# Side-chain swaps in a nanobody designed against LptC

Our target is the LPS export ABC transporter periplasmic protein LptC, from Chlorobiaceae.

Target sequence: MARVDLTTSGIRHGVVQAAHEAEYRTKNGSEYHLDGGVKLTLFDDNGRATTTITAESAVIHDNQDIEATGSVVVTSTEGTILSTEYVRRSAKDTMIRSDRAVTITMPEEIIRGKGFESDQALKRYRIFRGSGEALIQQ

Starting nanobody, numbered sequentially along the chain: EVQLVESGGGLVQAGGSLRLSCAASGSTFSLNILRWYRQAPGKQRELVASITPNGSTYYVDSVKGRFTISRDNAENTLYLQMNSLKPEDTAVYYCWDNDVARLGKEYWGQGTQVTVSS

A model of the two together, with the target as the first chain:
């Protein structure tokens, strides 16, 4: 079982766990390829877990962007679940995005679209439908 | 293919209790949000309760404090404990599974009848 801590300036923002890990050198550091089932846990500034992402595989880039692929499930602590085949989390803005089909399930609602953008806690999100953009009310 | 089978319904006096079970097969069960719905005669199907993979729960106001949703991931079974039953709880109760391996496709059980007599 492999474990990668994601830190910025000494503050842990996430933990990635997987059955297998391979490290590849790049010109700016290292890139990590993870497979065999991946779990990413994201933390807020107070160290509380806010979001769990599971997938079949992931890549952690040397800029700490994370791509997760295969049966991707994003679960918030507030009960929102996002299902897709692919997501990219940007280290720069902490947003998660995909251009793939997406389903968001909430306690009372289920919403489908193609493409999305969200904060990592799934508190504010946009779901794109085909060629357009739609604002989804909570 | 996901299949859901409910059981545990029946006839009960007002104030009584029942425990419904939903056995799931072919599902990524432990990763899914799961729900109970109900449909009374002549009414639309309505959400009763939801449970997330993390164990967070949601209940419609009319059942809060009386009903408890739970899951057993080892047995792939969803439960609804129904206490302090009222005649207005009379309905067919349906299990619902939101299969994350199939992009959140919804699956329904066949339903189990709950009848509460006054």
């Amino acid at each position: 079982m492999a474990r990668v801590d994601l830190t910025t300036s000494g503050i842990r923002h996430g933990v990635v766990q997987a059955a297998h890990e391979a490290e590849y050198r790049t010109k700016n550091g290292s890139e990590y390829h993870l497979d065999g089932g991946v779990k990413l846990t994201l933390f807020d500034d107070n160290g509380r877990a806010t979001t769990t992402i599971t997938a079949e595989s992931a890549v952690i880039h040397d800029n700490q962007d994370i791509e997760a692929t295969g049966s991707v499930v994003v679960t918030s602590t507030e009960g929102t679940i996002l299902s897709t085949e692919y997501v990219r989390r940007s280290a720069k803005d902490t947003m998660i995005r995909s251009d793939r089909a997406v389903t968001i399930t909430m306690p009372e609602e289920i919403i489908r679209g193609k493409g999305f953008e969200s904060d990592q806690a799934l508190k504010r999100y946009r779901i794109f439908r085909g060629s357009g953009e739609a604002l989804i009310q909570q | 293919e996901v299949q859901l089978v409910e059981s545990g319904g029946g006839l009960v006096q007002a104030g009584g209790s029942l425990r419904l079970s939903c056995a799931a097969s072919g599902s990524t069960f432990s990763l899914n949000i799961l729900r109970w719905y109900r449909q009374a005669p002549g009414k639309q199907r309505e959400l009763v309760a939801s449970i997330t993979p993390n164990g967070s729960t949601y209940y419609v106001d009319s059942v809060k404090g009386r009903f408890t949703i739970s899951r057993d991931n080892a047995e792939n079974t969803l439960y609804l404990q129904m206490n302090s039953l009222k005649p207005e709880d009379t309905a067919v109760y349906y299990c619902w599974d939101n299969d994350v391996a199939r992009l959140g496709k919804e699956y329904w059980g066949q339903g189990t009848q709950v009848t509460v007599s006054s």

Every structure and outcome here is a computer prediction, untested by experiment.

Variant 1. We begin by swapping the binder's valine 100 to alanine, in CDR3, where the valine rests against target Val73. The modelled interface afterwards is plausibly far more stable. Alanine still touches Val73, and its backbone now hydrogen-bonds to target Ser83, perhaps because a smaller side chain lets the loop settle closer. We carry Ala100 forward.

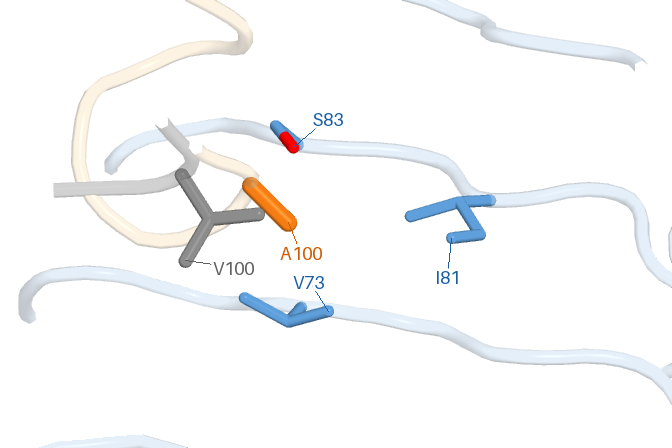
Valine 100 to alanine beside target Val73, Ile81 and Ser83, with the old side chain gray, the new one orange and target residues blue. Only one of the repeated predictions is pictured each time, with dashes for its possible hydrogen bonds; a bond that most other predictions lack is treated as absent in the text.

Variant 2. In CDR2, we swap threonine 52 to phenylalanine. The threonine lies against target Gly79. On this prediction, binding would be much weaker than for the best design so far. The nanobody shifts, the ring meets target Gly36, Gly37 and Glu56, and contacts with Met106, Pro107 and Glu109 are lost. The ring probably cannot fit where threonine sat, so Thr52 stays.

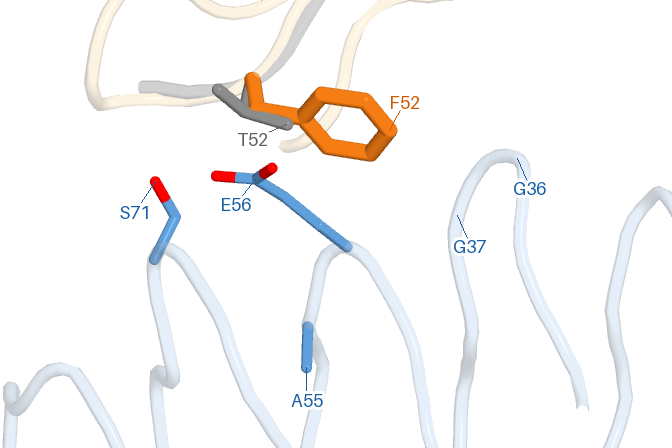
Threonine 52 to phenylalanine near target Gly36, Gly37 and Glu56, with the old binder overlaid on the new pose.

Variant 3. Next is arginine 35 to serine, in CDR1. The arginine hydrogen-bonds to the backbone of target Met106, Pro107 and Glu109, and touches Glu108. For this variant, predicted affinity falls sharply. No reliable binding arrangement emerges, so we have no new contacts to read, but serine is presumably too short to reach that stretch of backbone. We keep Arg35.

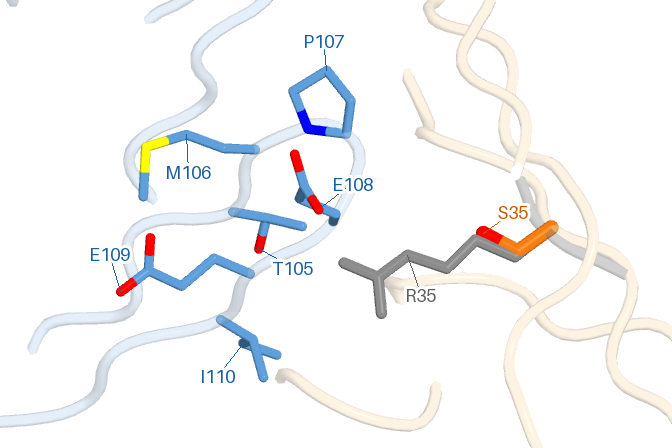
Arginine 35 to serine beside target residues Thr105 through Ile110, with the variant placed in the earlier design's pose.

Variant 4. Back in CDR2, we swap tyrosine 58 to phenylalanine. Tyrosine both leans on target Glu108 and hydrogen-bonds to it. Adding this swap should leave binding about the same. The ring keeps its contact while the hydrogen bond disappears, suggesting that the hydroxyl contributes little here. With no gain, Tyr58 remains.

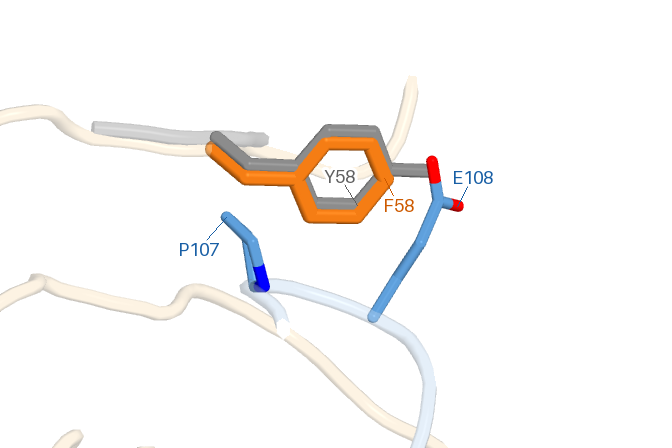
Tyrosine 58 to phenylalanine beside target Pro107 and Glu108.

Variant 5. Now take serine 50 to asparagine, also in CDR2. Serine nestles against target Pro107 and hydrogen-bonds to its backbone. Introduced into this binder, the swap is predicted to impair binding severely. The complex cannot be placed with confidence. Asparagine can form hydrogen bonds too, so its extra size is the likelier problem. We keep Ser50.

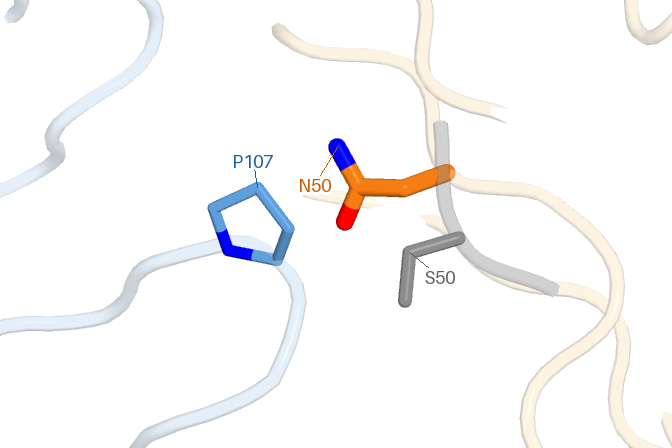
Serine 50 to asparagine beside target Pro107.

Variant 6. In CDR1, we swap isoleucine 33 to methionine. Isoleucine contacts target Ile81, Thr105 and Met106. With methionine, the computed interface is plausibly more stable. These contacts survive and target Pro107 joins them, probably because the longer, flexible side chain reaches further across this largely nonpolar patch. Met33 joins Ala100 in the best design so far.

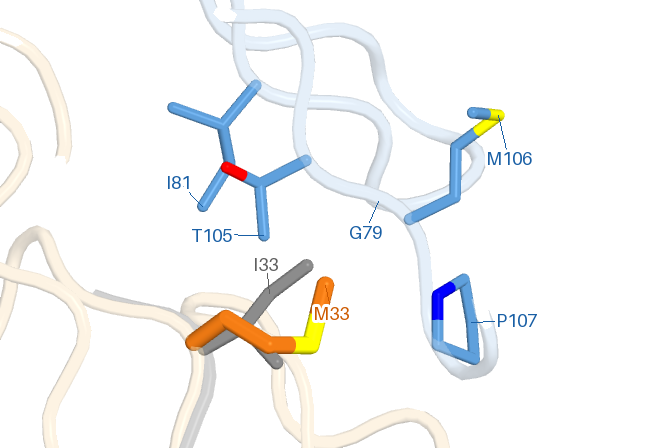
Isoleucine 33 to methionine among target Ile81, Thr105, Met106 and Pro107.

Variant 7. We turn to glycine 104 to asparagine, in CDR3. The glycine's backbone hydrogen-bonds to target Arg112. The prediction is that binding would be far weaker. The modelling finds no trustworthy placement, leaving no contacts to explain the result. The loop may need glycine's backbone freedom, or may lack room for a side chain. Gly104 stays.

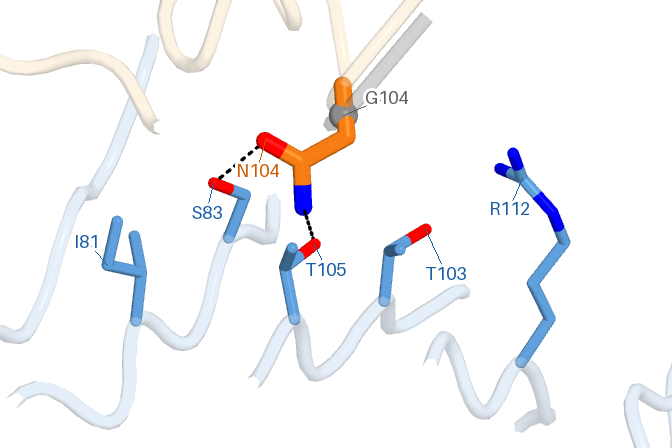
Glycine 104 to asparagine near target Thr103, Thr105 and Arg112.

Variant 8. Here we swap arginine 35 to lysine, keeping the positive charge on the residue that holds the backbone of target Met106, Pro107 and Glu109. Relative to the best design so far, predicted affinity falls. Lysine bonds to Met106 and Pro107 and presses against the proline, but loses Glu108 and Glu109. Elsewhere, binder Leu103 picks up target Ala101. Lysine's single amino group probably cannot span as much backbone as arginine's broad guanidinium, so we retain Arg35.

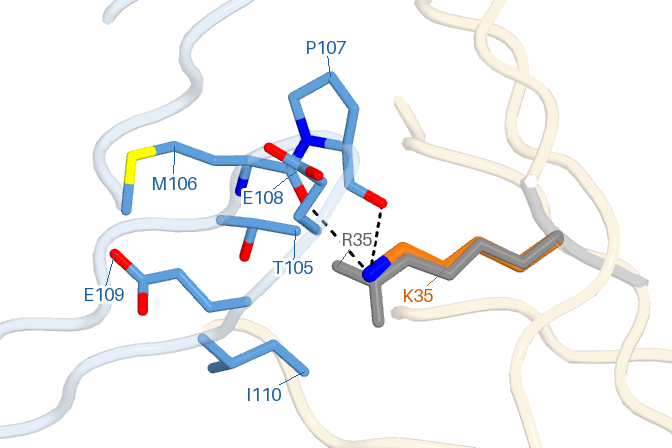
Arginine 35 to lysine beside target Met106, Pro107, Glu108 and Glu109.

Variant 9. In CDR3, we try leucine 103 to arginine. Leucine rests on target Thr84, while its backbone hydrogen-bonds to target Thr103 and Arg112. Making this swap should weaken binding in the model. Arginine preserves the backbone bonds and forms a salt bridge with target Glu85, but leaves Thr84. The charge pair apparently does not repay the loss of leucine's fit, and Leu103 stays.

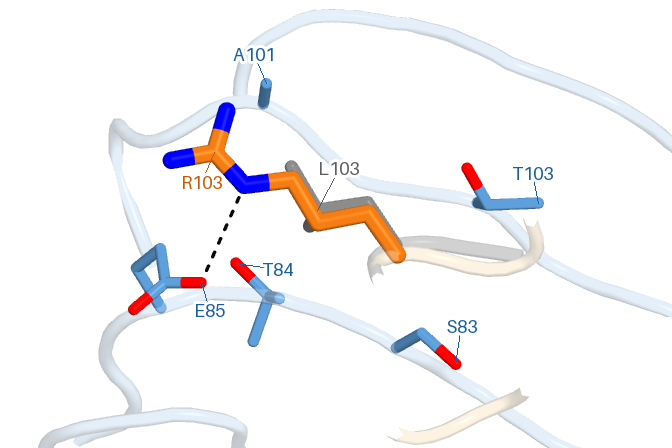
Leucine 103 to arginine near target Thr84, Glu85 and Thr103.

Variant 10. Next comes asparagine 54 to phenylalanine, in CDR2, where asparagine hydrogen-bonds to the backbone of target Thr77. In this binder, the swap has essentially no predicted effect on binding. The ring lies along target Thr75, Ser76 and Thr77, and that packing may roughly offset the lost hydrogen bond. We stay with Asn54.

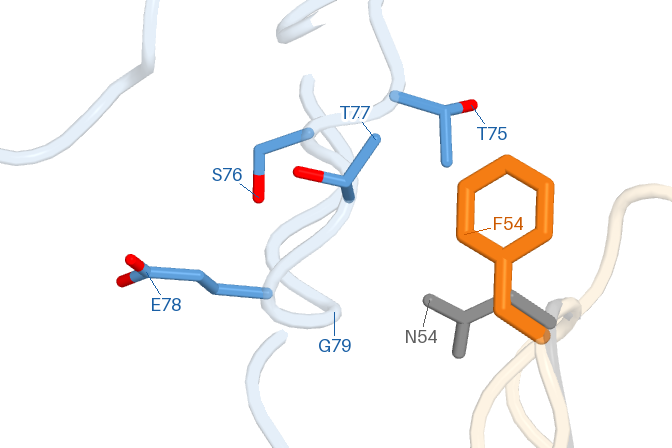
Asparagine 54 to phenylalanine beside target Thr75, Ser76 and Thr77.

Variant 11. We swap serine 50 to leucine, at the position that touches target Pro107 and bonds to its backbone. The resulting interface is predicted to be much less stable. Leucine still touches the proline but loses the hydrogen bond. The nanobody shifts, and binder Arg35 lets go of target Pro107, Glu108 and Glu109. As with asparagine, the space seems too tight for a larger residue, so Ser50 remains.

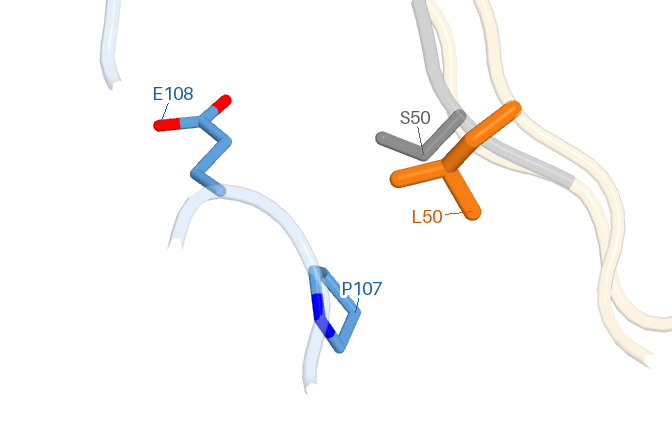
Serine 50 to leucine beside target Pro107 and Glu108.

Variant 12. Still in CDR2, we swap proline 53 to isoleucine. Proline sits against target Thr75 and Ile81. On this prediction, the swap would make binding much weaker. Isoleucine keeps Thr75 but loses Ile81. Proline's ring may both fit this surface and hold the loop in shape, which hydrophobicity alone would not replace. We keep Pro53.

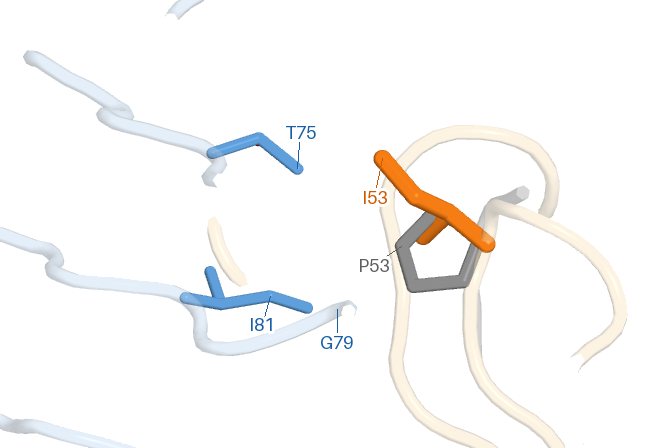
Proline 53 to isoleucine near target Thr75, Gly79 and Ile81.

Variant 13. In CDR3, we swap the binder's alanine 101 to proline. The alanine's backbone hydrogen-bonds to target Ser71. For this variant, predicted affinity rises above that of the best design so far. Proline gives up that bond but packs against target Val73, and binder Leu103 gains contact with target Ala101. The added packing, perhaps with a stiffer loop, seems to outweigh the loss. We carry Pro101 forward.

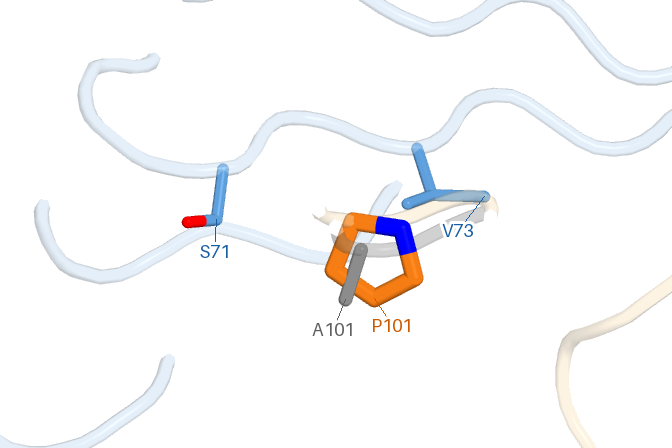
Alanine 101 to proline beside target Ser71 and Val73.

Variant 14. With Met33 and Pro101 now in place, we revisit threonine 52 to phenylalanine. Threonine still lies against target Gly79. Adding this swap is expected to make binding far weaker. The nanobody adopts a different pose, with the ring against target Gly37, Ala55 and Glu56. Again, bulk seems incompatible with the close approach to Gly79, and Thr52 stays.

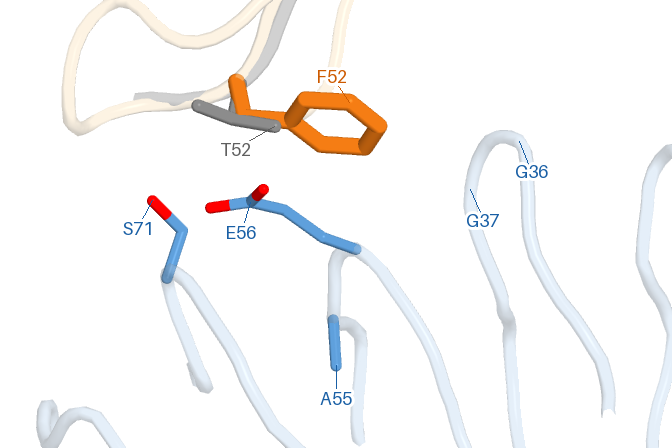
Threonine 52 to phenylalanine near target Gly37, Ala55 and Glu56, with the old binder overlaid on the new pose.

Variant 15. We swap leucine 103 to isoleucine. Leucine now touches target Thr84 and Ala101, with backbone bonds to target Thr103 and Arg112. Introduced here, isoleucine greatly impairs predicted binding. It contacts target Ser83 and Glu85 instead, and the backbone bonds vanish. Branching next to the backbone may push the loop out of position, which would explain why this isomer costs more than arginine did. We keep Leu103.

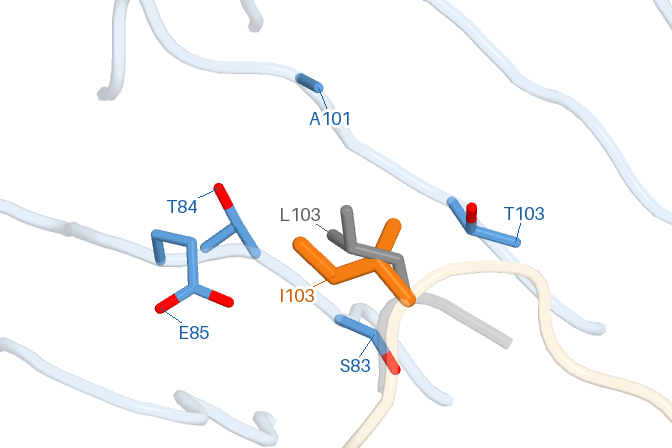
Leucine 103 to isoleucine among target Ser83, Thr84, Glu85, Ala101 and Thr103.

The best design overall is variant 13, combining isoleucine 33 to methionine, valine 100 to alanine and alanine 101 to proline. Its interface is modelled with confidence, and it is predicted to bind far better than the starting nanobody.

Final sequence: EVQLVESGGGLVQAGGSLRLSCAASGSTFSLNMLRWYRQAPGKQRELVASITPNGSTYYVDSVKGRFTISRDNAENTLYLQMNSLKPEDTAVYYCWDNDAPRLGKEYWGQGTQVTVSS

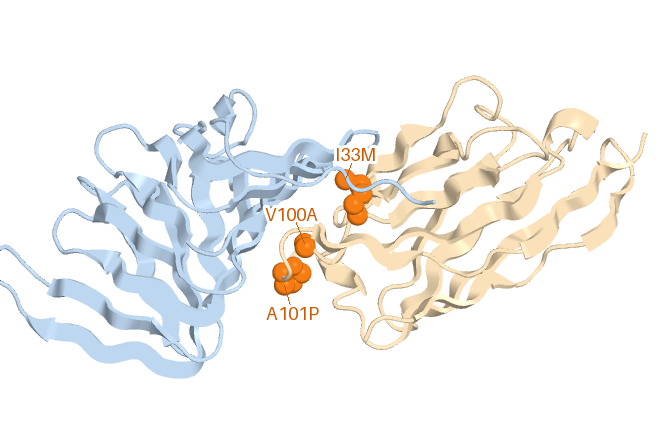
The whole final complex, with the target pale blue, the binder pale orange and the side chains changed from the start as orange spheres.

So what does this target want? Along its stretch from Met106 to Glu109, the predictions favor binder Arg35 for backbone hydrogen bonds, a small serine at 50, and flexible, nonpolar Met33 reaching from target Ile81 to Pro107. In CDR2, they favor compact Thr52 against target Gly79 and Pro53 against Ile81. Position 58 accepts either aromatic ring tried, and 54 tolerates asparagine or phenylalanine.

In CDR3, they favor small Ala100 and rigid Pro101 over target Val73, then Leu103 and Gly104, whose backbones bond to the target's strands at Thr103 and Arg112. Untested supporting contacts come from binder Leu47 on target Glu108, Trp96 on Ile110, Asn98 on Thr105, and Glu106 in a salt bridge with Arg112.

The predictions argue against bulk at binder positions 50, 52 and 104, against shortening Arg35 even with its charge preserved, and against trading the fit of Pro53 or Leu103 for another hydrophobic shape or, at 103, a salt bridge.